# Fitting a helical minibinder to a bacterial Rieske domain

How can a small protein grip a surface that mixes carboxylates with aromatic rings? Charged groups are costly to strip of water, while rings need neighbours of matching shape. That was the problem posed by this site on a bacterial Rieske domain-containing protein.

The target sequence: MTWLLACGVDELDDGDARRIHTLPPIALYRVGDEFYATDDTCSHAESSLSEDGYLTGDQVECGFHFAKFCVRDGRNLSLPATTPLATFDVKIGDDGVYIDIGDRPYRDG

The starting minibinder, 80 residues long: DFERVKRELERLFRELKKYAGDEDSKDKVERRKKWFEDLVARIRRTKSKAKRRRLIKKLRRLKPPVKHFLRMLKAAAAAA

Predicted complex (target, then binder):
Amino acid sequence: MTWLLACGVDELDDGDARRIHTLPPIALYRVGDEFYATDDTCSHAESSLSEDGYLTGDQVECGFHFAKFCVRDGRNLSLPATTPLATFDVKIGDDGVYIDIGDRPYRDG
Amino acid sequence: DFERVKRELERLFRELKKYAGDEDSKDKVERRKKWFEDLVARIRRTKSKAKRRRLIKKLRRLKPPVKHFLRMLKAAAAAA
């Protein structure tokens, strides 16, 4: 397990998402005072959910093809999505928001 | 820069409303428009220069998906 410090708590506001430059990338979302993480690449369109998507509440919608996912558990909620997104454990530590990136390589962007 | 990007997106949203012909499309347009308006409001109330810059970059990133959506709606209207 590899806990990556992704950002400070105040660096991401409610309703925002940020791309984390692991390979493949991870999307980090803030919903209220909670943080969630999924794969960043929409499986349907090869688009970035954090950069090109629309986060409303706990659902992110792909900007290009309107696929919706729940950011809490990655479950696909609407067509054209047919498979869920991988999710990643997140915790708030002393220095900010940490993501368990598993074995994913990380490149500082 | 912010004002220019905002005006471009406002124009695109007016075009989207013009070409949205069914309830599903209208709903999609309204969801995207509300997200846009909320982002604009956030940029206006943000004091941090660094955070404001990140939000304006995010605003600029809205244009490609919105232009794509507009092309889809125009194609559907032409086929009708």

All structures and binding effects here were computed rather than measured.

The binder met the target with its second and third helices. Its basic residues faced the target's Asp13, Asp16, Glu51, Asp52 and Glu61, while a mixture of side chains rested against the target's Tyr54, Phe64 and Phe66. Each round made one mutation in the best design so far.

## Round 1: L9N

When introduced into this binder, L9N had no appreciable effect on predicted binding. Position 9 lay in the first helix, where neither leucine nor asparagine made lasting contact with the target, which probably explained the indifference. The starting design stayed in place.

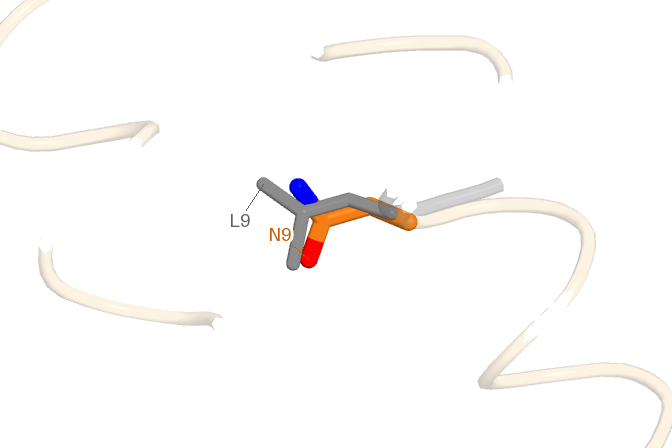
The L9N mutation, old side chain in gray and new in orange, with no target residue (blue in close-ups) near enough to be drawn. Here and below, any dashes link polar atoms that lie close in one sampled model; the description keeps to bonds found in a majority of the models.

## Round 2: L62I

The L62I variant was predicted to keep roughly the affinity of the starting design. In the binder's third helix, Leu62 leaned against the target's Tyr54, and isoleucine did the same. The two side chains differ only in where they branch, and the ring apparently accepted either. The mutation was not kept.

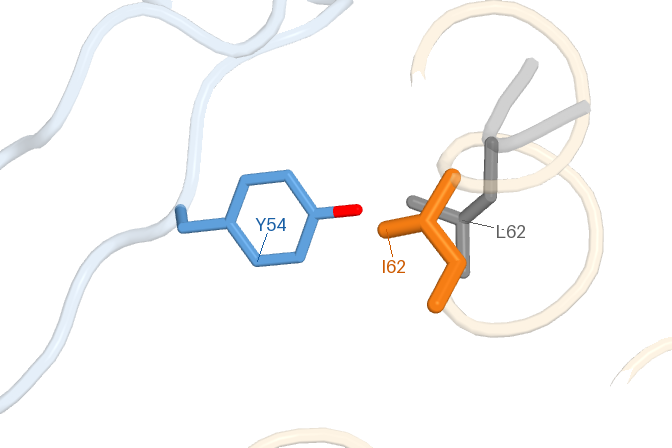
The L62I mutation beside the target's Tyr54.

## Round 3: L55F

As for L55F, the modelled binder ended up binding about as well as before. Leu55, in its third helix, only grazed the target's Asp16, and phenylalanine merely brushed that residue and Asp13. Presumably one nonpolar group had as little to offer these carboxylates as the other. The starting design remained the best design so far.

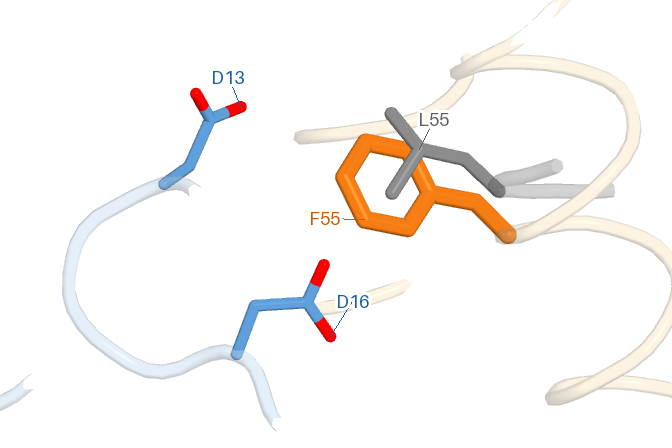
The L55F mutation with the target's Asp13 and Asp16.

## Round 4: P65V

In the P65V variant, predicted recognition of the target was better. Both proline and valine, in the binder's third helix, sat against the target's Gly63 and Phe64. Farther away, the binder's Arg54 gained a salt bridge to the target's Asp16, and the binder's Arg42 a hydrogen bond to the target backbone at Gly15, although other contacts disappeared.

Proline lacks the amide hydrogen that a helix uses for hydrogen bonding, so valine may have eased the helix while preserving a compact nonpolar contact. P65V was carried forward.

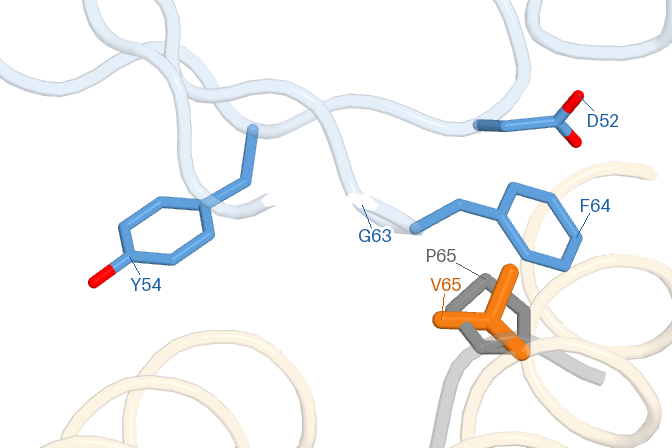
The P65V mutation among the target's Asp52, Tyr54, Gly63 and Phe64.

## Round 5: R42K

The computed effect of R42K on binding was neutral. From the binder's second helix, Arg42 had formed a salt bridge with the target's Asp16 and a hydrogen bond to its backbone at Gly15. Lysine kept only the salt bridge, suggesting that positive charge mattered more than arginine's extra hydrogen bonding. The mutation was set aside.

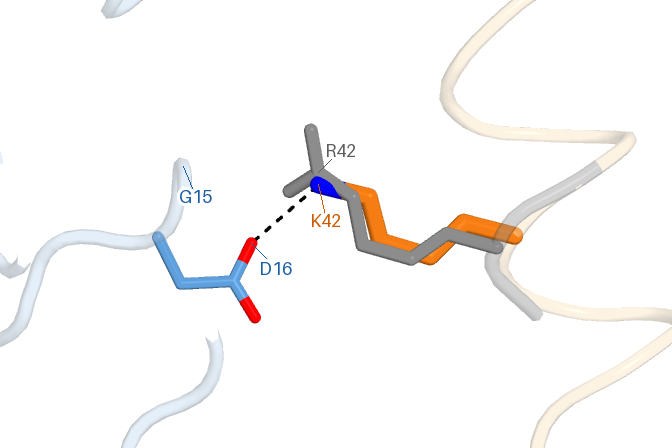
The R42K mutation near the target's Gly15 and Asp16.

## Round 6: K58E

Carrying K58E, the binder was expected to attach to the target far less firmly. Lys58, in its third helix, had paired with the target's Asp16 and donated hydrogen bonds to the target backbone at Ala17 and Ser50. With glutamate, the binder could not be placed reliably, so no new contacts could be read.

A carboxylate cannot donate those bonds and would repel an aspartate, and either could have contributed. Lysine stayed.

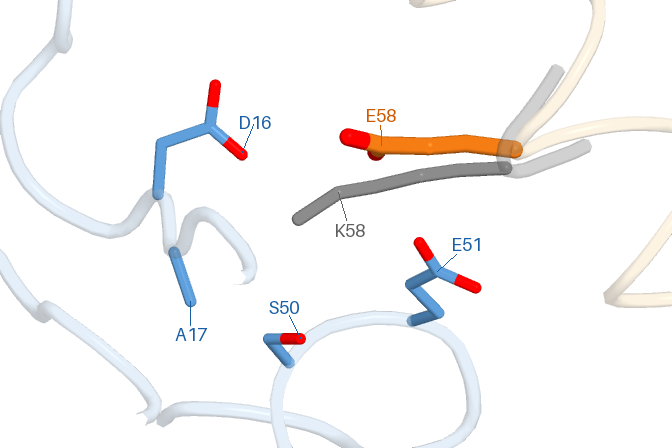
The K58E mutation with the target's Asp16, Ala17, Ser50 and Glu51.

## Round 7: R42E

When introduced into the binder, R42E impaired predicted binding. Glutamate at this second-helix position lost arginine's links to the target's Gly15 and Asp16 and found no stable partner, and the binder shifted on the target. Since lysine had been tolerated here, the likely preference was for a positive charge opposite the aspartate. The mutation was discarded.

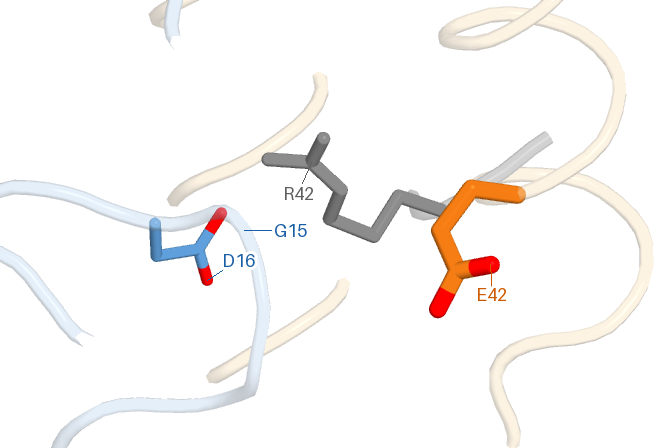
The R42E mutation shown with the target's Gly15 and Asp16.

## Round 8: K58L

The K58L variant was predicted to lose a great deal of affinity. Leucine's side chain could supply neither lysine's salt bridge to the target's Asp16 nor its hydrogen bonds to the target backbone, and again no trustworthy arrangement of the complex emerged. Because leucine is uncharged, repulsion alone could not explain the sensitivity of this position. The binder seemed to need the ammonium group, and Lys58 was retained.

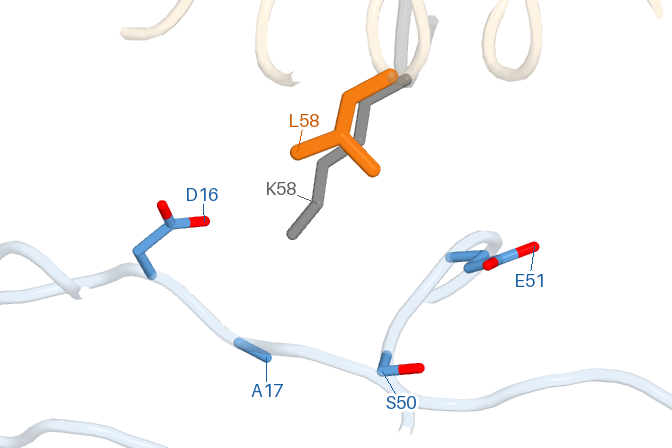
The K58L mutation alongside the target's Asp16, Ala17, Ser50 and Glu51.

## Round 9: R61G

As for R61G, the binder ended up with much weaker computed binding. Arg61, in its third helix, had rested on the target's Glu51 and formed a salt bridge with the adjacent Asp52, despite lying near the target's positive Arg19. Glycine scarcely reached that aspartate.

Any relief from repulsion was apparently outweighed by the lost contacts, and glycine's flexibility may also have loosened the helix. Arginine stayed.

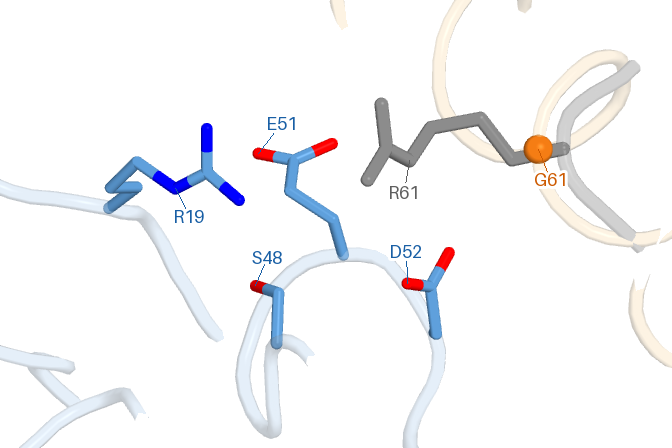
The R61G mutation with the target's Arg19, Ser48, Glu51 and Asp52.

## Round 10: F69W

In the F69W variant, modelled recognition of the target was far poorer. Phe69, in the binder's third helix, had packed against the target's Phe66, and tryptophan still did, so the local contacts did not explain the loss. Perhaps the larger ring nudged the helix out of position, since the binder's Lys58 also lost its hydrogen bond to the target backbone at Ala17. The mutation was dropped.

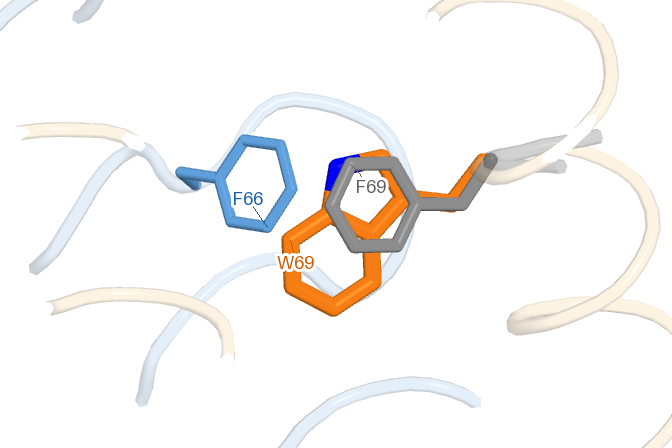
The F69W mutation beside the target's Phe66.

## Round 11: K58Q

The predicted effect of K58Q on binding was strongly negative. Where lysine had tied the binder's third helix to the target's Asp16, Ala17 and Ser50, glutamine left the binding geometry unresolved. Glutamine can donate hydrogen bonds but carries no charge. With acidic, nonpolar and neutral polar replacements all faring badly, positive charge was the simplest explanation for lysine's value. The best design so far still carried only P65V.

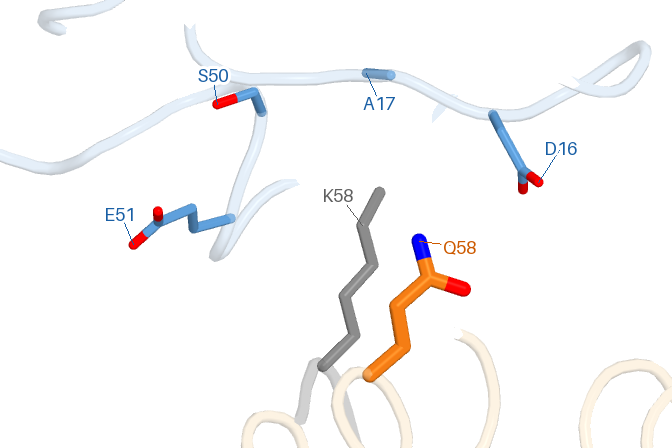
The K58Q mutation shown with the target's Asp16, Ala17, Ser50 and Glu51.

## Round 12: K28F

Carrying K28F, the binder was predicted to attach much less firmly. Lys28, in its second helix, had lain against the target's Phe66, and phenylalanine kept that contact. One helical turn away, however, the binder's Arg32 lost both its packing and its backbone hydrogen bond with the target's Gly63. The rigid ring may have crowded this arginine or altered how the helix sat. The mutation was not adopted.

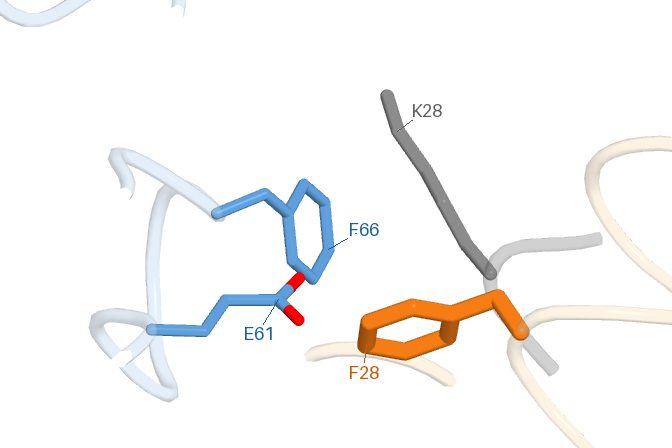
The K28F mutation near the target's Glu61 and Phe66.

## Round 13: K51H

When introduced into the binder, K51H weakened computed binding. Lys51, in the binder's third helix, had formed a salt bridge with the target's Asp13, touched its Glu11 and hydrogen-bonded to its backbone at Asp10. Histidine managed only a hydrogen bond to the target's Asp13. Being shorter and mostly neutral, it probably covered this acidic stretch less well, and lysine was kept.

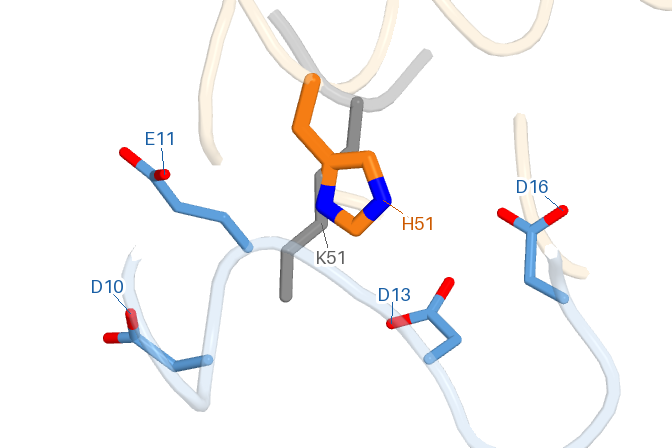
The K51H mutation with the target's Asp10, Glu11, Asp13 and Asp16.

## Round 14: K28L

The K28L variant was predicted to gain affinity for the target. Like lysine, leucine rested on the target's Phe66, and unlike phenylalanine, it spared the contacts of the binder's Arg32. The binder's Trp35 also regained a hydrogen bond to the target backbone at Leu55, and the binder's Leu62 returned to the target's Tyr54, while some polar contacts elsewhere were lost.

A moderately sized aliphatic group plausibly covered the target's ring without lysine's charge or phenylalanine's bulk. K28L joined P65V in the best design so far.

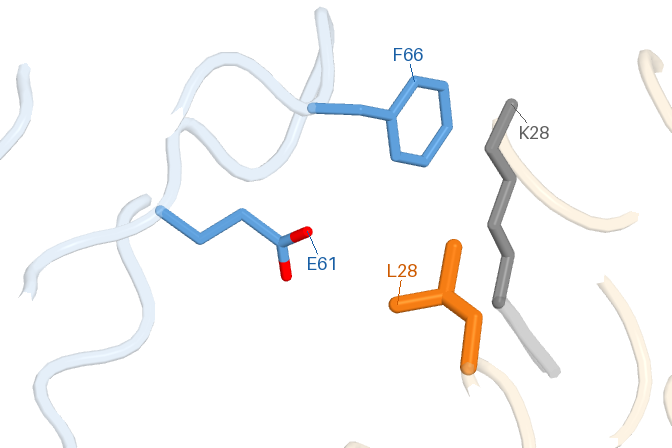
The K28L mutation alongside the target's Glu61 and Phe66.

## Round 15: H68Y

As for H68Y, the modelled binder ended up binding far worse. His68, in its third helix, had both pressed against the target's Phe64 and hydrogen-bonded to that residue's backbone. Tyrosine preserved the packing but lost the bond, probably because its hydroxyl sits much farther out than histidine's ring nitrogens. New contacts from the binder's Lys58 did not compensate, and histidine stayed.

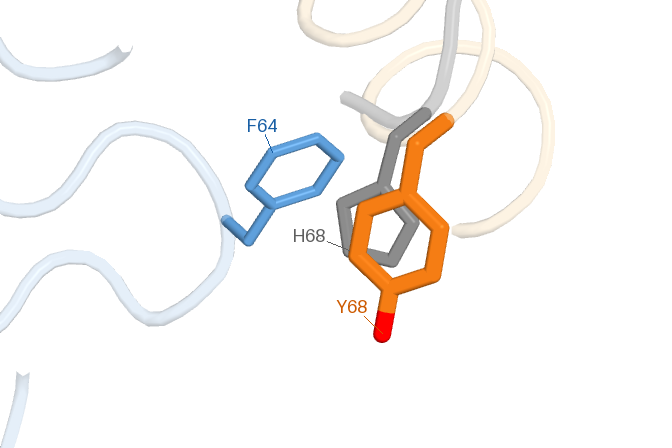
The H68Y mutation beside the target's Phe64.

## Round 16: L55K

In the L55K variant, predicted recognition of the target was far better. Where the binder's Leu55 had only skimmed the target's Asp16, lysine reached from the third helix to form salt bridges with both Asp13 and Asp16 of the target. Phenylalanine had changed little here, so the gain most likely came from matching the charge of the two carboxylates. L55K was kept.

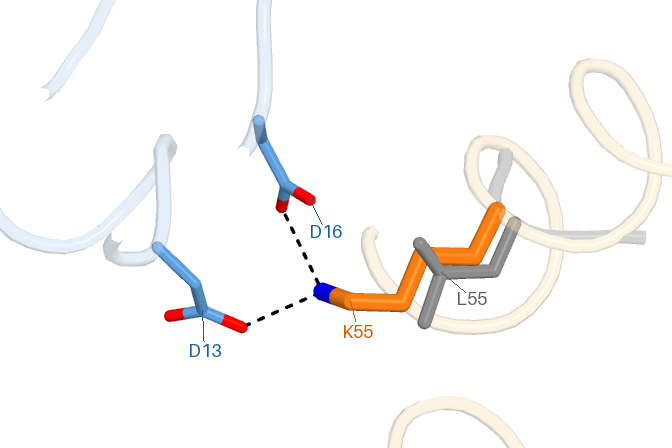
The L55K mutation with the target's Asp13 and Asp16.

## What this target wanted from a binder

The overall best design was K28L/L55K/P65V, predicted to bind far better than the starting design through a confidently modelled interface.

Its sequence: DFERVKRELERLFRELKKYAGDEDSKDLVERRKKWFEDLVARIRRTKSKAKRRRKIKKLRRLKPVVKHFLRMLKAAAAAA

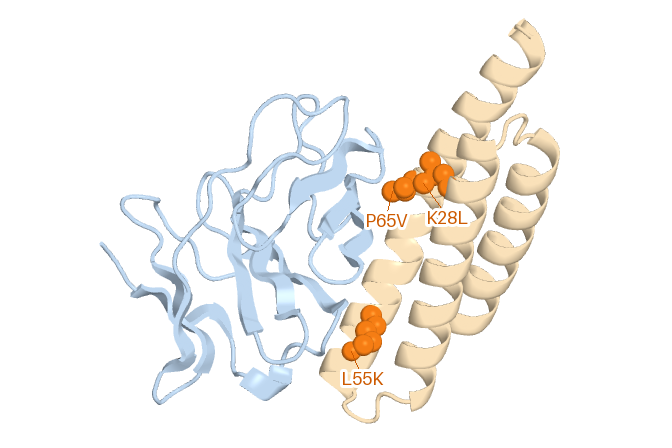
The whole final complex, target in pale blue and binder in pale orange, with the K28L/L55K/P65V side chains as orange spheres.

The predictions favored positive charge opposite the target's acidic residues. The binder's Arg42, Lys51 and Lys55 engaged the target's Asp13 and Asp16 between them, with lysine an acceptable substitute at position 42, and the binder's Arg61 paired with the target's Asp52. The binder's Lys58 tolerated none of the replacements tried, and in the final design it hydrogen-bonded to the target backbone at Ser50, Glu51 and Gly53.

Around the target's aromatic rings, the predictions favored closely fitted binder side chains: leucine at 28, leucine or isoleucine at 62, valine at 65, a hydrogen-bonding histidine at 68 and phenylalanine at 69. The binder's Arg32, Trp35 and Met72 also lined this patch, although they were never varied.

The predictions argued against removing or reversing the binder's charges opposite the target's aspartates, and against bulkier rings at binder positions 28, 68 and 69. Overall, they favored a binder that met carboxylates and backbone carbonyls with long basic side chains and covered the aromatic patch without crowding it.